User: How can a small helical binder grip a surface that mixes exposed hydrophobic helices with charged loops? The target is methyltransferase-like protein 27 from Antennarius striatus.

Target: MSSVSKIVESAAVYVASLSTSSTPREKTNYYSSSAEIYETVSNVLDYRGPSLAASIISAHFSGDREAAVVLDVACGTGLVAKQLVTQGFKQIVGVDGSNAMLELSRKTGLYKDLKQCLLGEEPLSVHWGLFDVVVIVGGLTIGHVPVNVVRELFDFAKPGGYICMTTRDSCDNAEFKHALENELKQMEEECLWTCVEVTKEREWIKIKPERGYNYMTGIVYLYKKI

Starting binder: GEPPDEFARLLRRFLSLDADDIDALDEVVDRLEDLEDDNPDDAEEGFWRLVRELSGGGASPSPETRAAGFSQFRVFIREIRRALEERRAQ

Expert: It has to cover nonpolar side chains while leaving polar groups a partner or access to water. All structures and binding effects here are computed estimates that only experiments could confirm.

User: What do the binder swaps F14M, E64Y, F73R and F76D do?

Expert: The calculation disfavors this candidate and finds no reliable binding geometry. Binder F14, F73 and F76 originally cover a largely nonpolar stretch including target A11, Y14 and V15, where new charges are probably costly to bury.

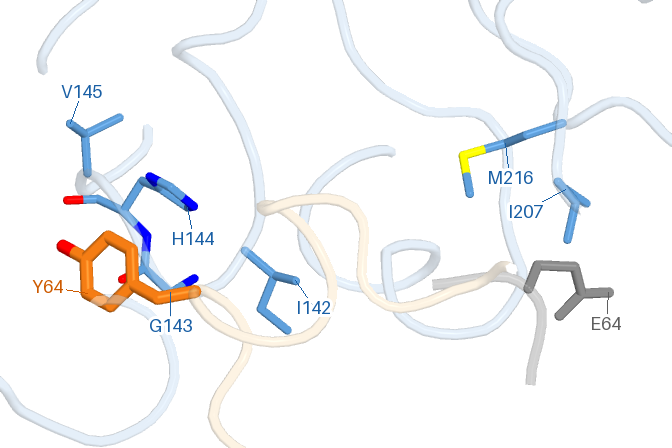
E64Y overlaid on the earlier pose near target I207 and M216, with the old side chain gray, the new one orange and target residues blue. These views use one predicted model apiece and draw its polar contacts as dashes; a bond that most other predictions lack is treated as absent in the text.

User: And A19F, T65M, Q72M and A83L?

Expert: They score below the start, with the placement uncertain. Binder A19 lies against target S5 and V8, and A83 against V4, so larger side chains may crowd that helix.

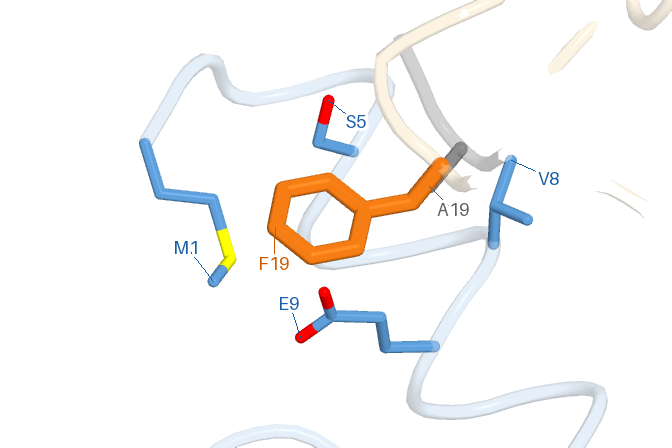
A19F overlaid on the earlier pose near target S5 and V8.

User: What about Q72M, F76L and E79D in the fourth helix?

Expert: The predicted effect is negative, and no dependable pose emerges. Binder F76 spans target S10, A11, Y14, I37 and Y38, while E79 reaches I7 and I37. Shorter replacements may cover less.

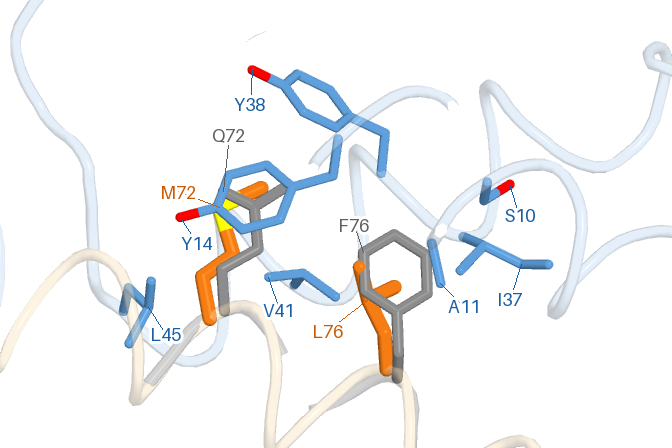
F76L and Q72M near target Y14, I37 and V41.

User: How do A19W, E64K, A67R and I80L fare?

Expert: They are expected to hurt. Without a trustworthy pose the cause is unclear, though tryptophan may be too bulky where binder A19 meets target S5 and V8.

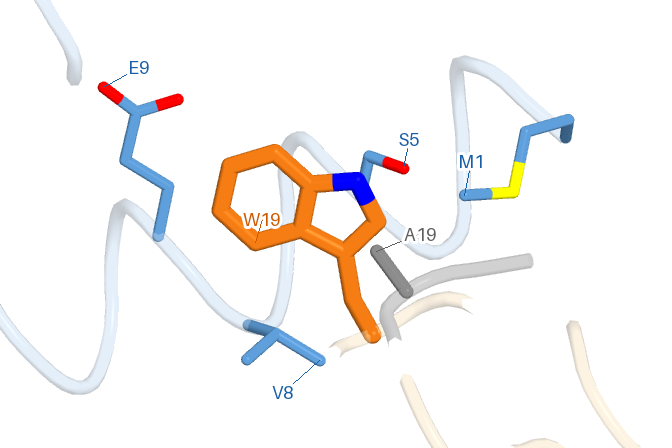
A19W near target S5 and V8.

User: And P4A, F14Y and F76Q?

Expert: This candidate is disfavored too, its docking unresolved. Binder P4 has no lasting contact, but the other swaps add polar groups where phenylalanines flank target A11, plausibly a poor match.

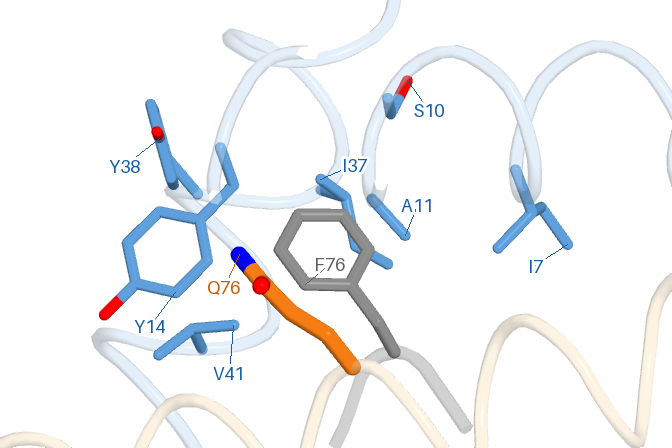
F76Q overlaid on the earlier pose near target A11, Y14 and I37.

User: What happens with A68L, Q72R, R74F and R78Q?

Expert: This candidate scores far above the start and becomes the running best. Binder A68 only grazes target I207, whereas leucine nestles against I205, I207 and M216, probably burying more nonpolar surface. Binder R72 keeps glutamine's contacts with target Y14 and V41. Positions 74 and 78 lose their salt bridges to target E210, while binder E36 and D41 gain bridges to R211 and K208. No single swap can take the credit.

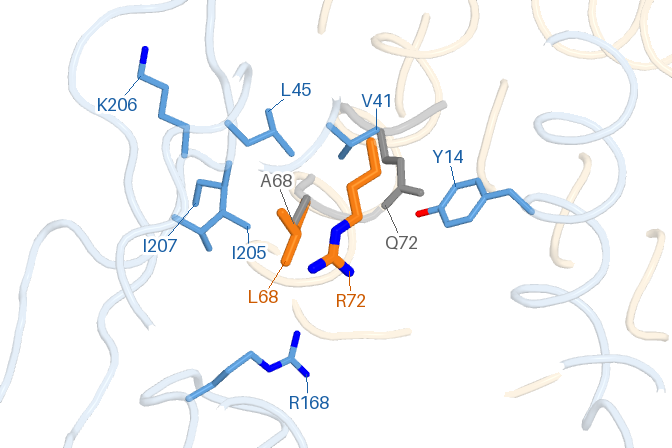
Q72R and A68L near target Y14, V41, I205 and I207.

User: From there, what about G69Q, R72E and F74R?

Expert: The predicted effect is positive, making this the running best. Binder Q69 keeps the backbone hydrogen bond to target Y14 and also reaches L18. Binder E72 adds a hydrogen bond to Y14, and R74 restores the bridge to target E210. Together these may outweigh losing binder E36's bridge.

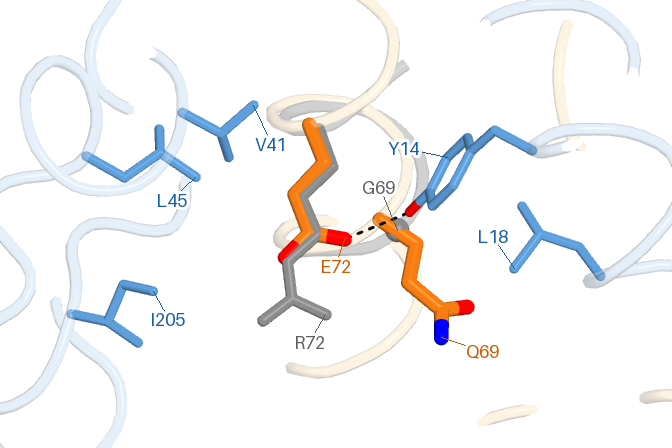
R72E and G69Q near target Y14, L18 and V41.

User: Next, L54K, E64N, L68R and F76N?

Expert: They are predicted to be very damaging. Binder R68 loses target I207 and brings a positive charge near target R168, a likely repulsion. Binder N76 hydrogen-bonds to target S10 but gives up the ring's contact with Y14.

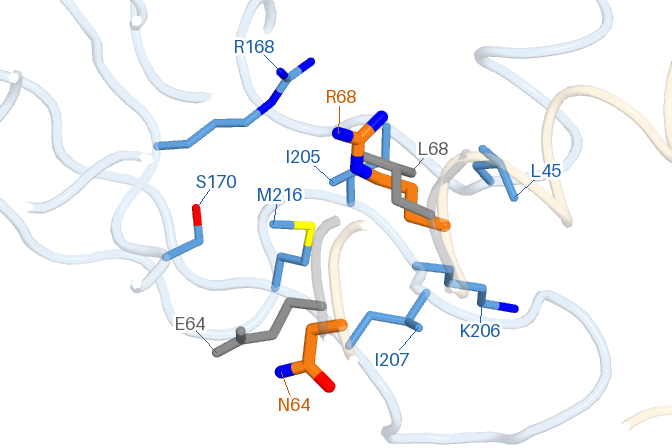
L68R and E64N near target R168, S170 and I207.

User: How about E44Q, V51Q and A59S?

Expert: This candidate scores below the running best. Binder V51 touches target L18 and S19, while glutamine keeps only L18. Binder W48 also loses L18 and R74 its salt bridge, suggesting a wider loosening.

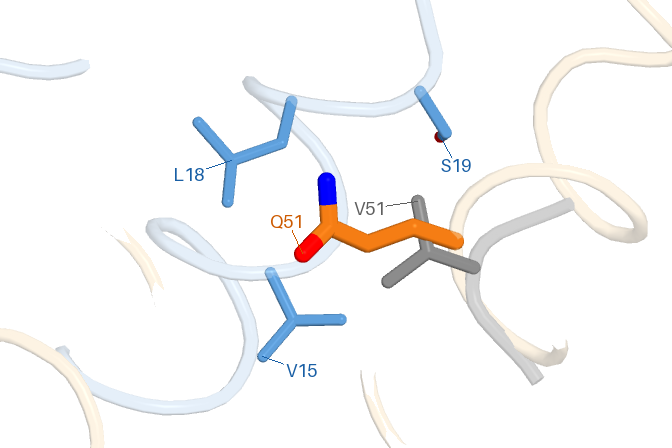
V51Q near target V15, L18 and S19.

User: And F14M, L68M, F76L and L84N?

Expert: The calculation strongly disfavors them. Binder M68 retains leucine's partners, but M14 and N84 merely brush target V8 and V4, and L76 loses S10. Thinner coverage of the target's first helix is a plausible cause.

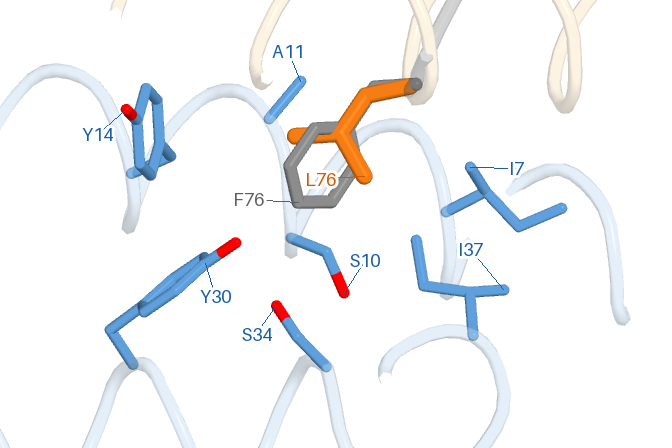
F76L near target S10, A11, Y14 and I37.

User: What do T65S, V75A, F76M and E79A do?

Expert: They are expected to hurt. Binder S65 keeps the hydrogen bond to target D172, but both new alanines lose T40, and A79 also loses I7. Binder M76 trades target S10 for V41. The trimmed helix probably fits less snugly.

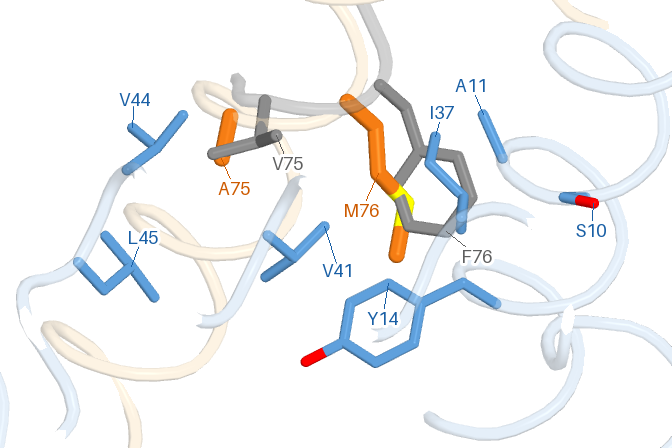
F76M and V75A near target Y14, V41 and V44.

User: What about L25V, D42E and R87A?

Expert: They are predicted to be tolerated, scoring about level, and the running best stays. Valine still reaches target V8, and binder positions 42 and 87 have no persistent contact before or after.

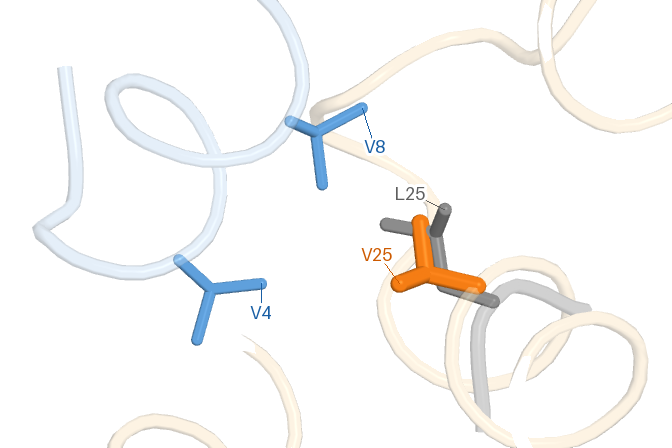
L25V near target V4 and V8.

User: And N39D, E44W and V75G?

Expert: The predicted effect is sharply negative, with no credible pose. Binder V75 rests on target T40, V41 and V44. Glycine removes that side chain and may destabilize the helix, though the other swaps could contribute.

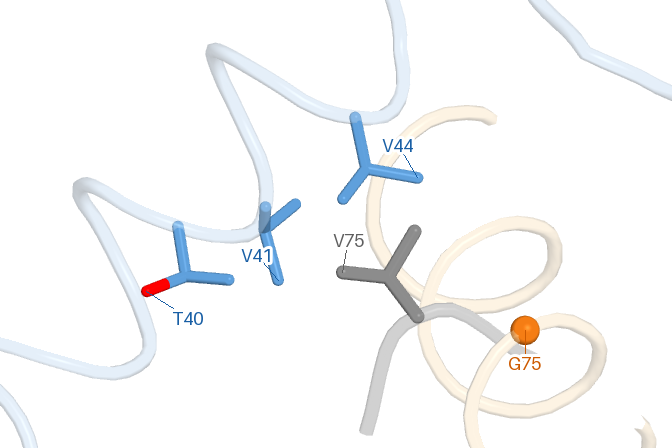
V75G near target T40, V41 and V44.

User: How do G1S, D41E, S62P and Q69P compare?

Expert: They score far below the running best. Binder P62 touches target C171 and D172 but loses serine's hydrogen bond to D172. Binder P69 keeps glutamine's contacts, yet proline may distort the helix, consistent with nearby E64 and A67 losing target I207 and K208.

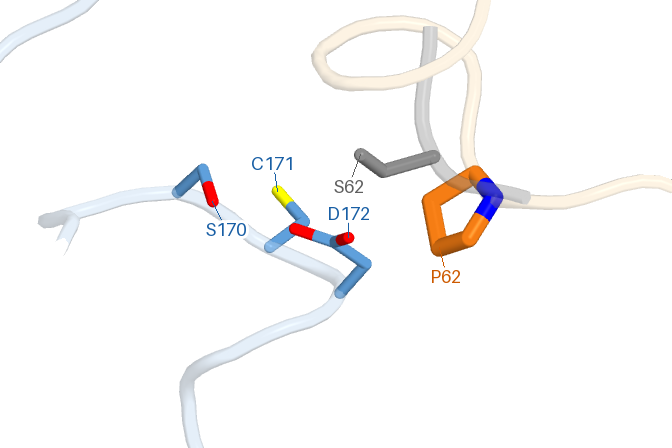
S62P near target C171 and D172.

User: And L15V, N39L, S62D and E64Y?

Expert: This candidate is heavily disfavored. Binder V15 loses leucine's hold on target A12 and V15, and D62 replaces a hydrogen bond to target D172 with likely charge repulsion. Binder Y64 keeps target I207 but loses S170.

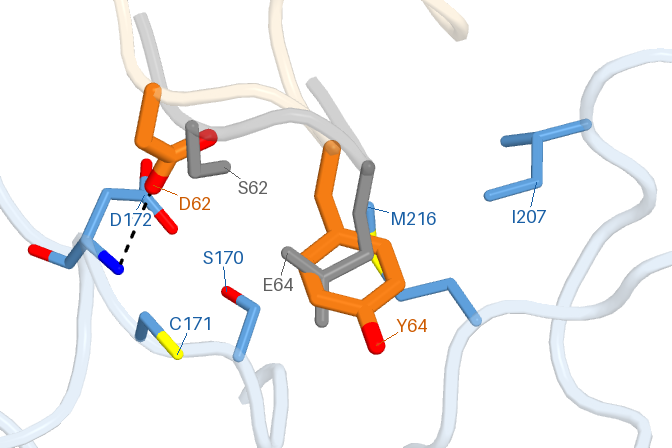
S62D and E64Y near target S170, D172 and I207.

User: Which design comes out best overall?

Expert: The candidate carrying A68L, G69Q, Q72E and R78Q, with R74 restored. It scores far above the start and has a confidently predicted interface.

Final binder: GEPPDEFARLLRRFLSLDADDIDALDEVVDRLEDLEDDNPDDAEEGFWRLVRELSGGGASPSPETRALQFSEFRVFIQEIRRALEERRAQ

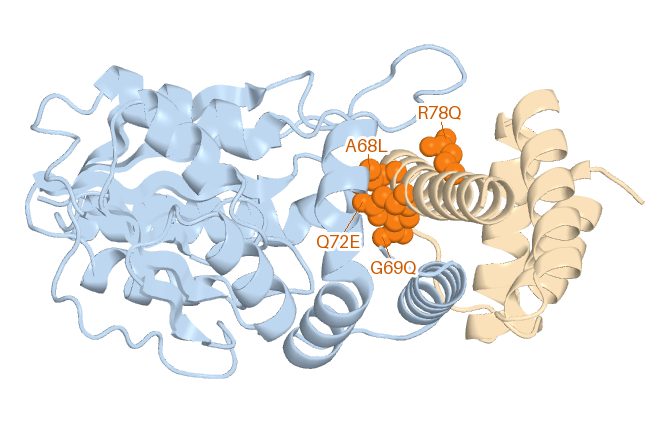
The whole final complex, with the target pale blue, the binder pale orange and side chains that differ from the start as orange spheres.

User: So what does this target want from a binder?

Expert: The predictions favor broad nonpolar coverage edged with matched polar groups, although grouped swaps leave individual contributions uncertain.

Binder F14, L15, F73, I80 and L84 cover the target's first helix, and V51 meets its L18. Binder V75 sits on target V41 and V44, and L68 on I205, I207 and M216. Phenylalanine looks preferable at binder position 76, between target Y14 and I37, since every candidate replacing it scores lower.

Among polar contacts, the calculation favors binder S62 and T65 hydrogen-bonding to target D172, Q69 and E72 engaging Y14, and R74 pairing with E210.

The predictions argue against shrinking the central hydrophobic residues or making them polar, placing like charges beside target R168 or D172, adding bulk at binder position 19, and introducing proline or glycine into the binder's fourth helix.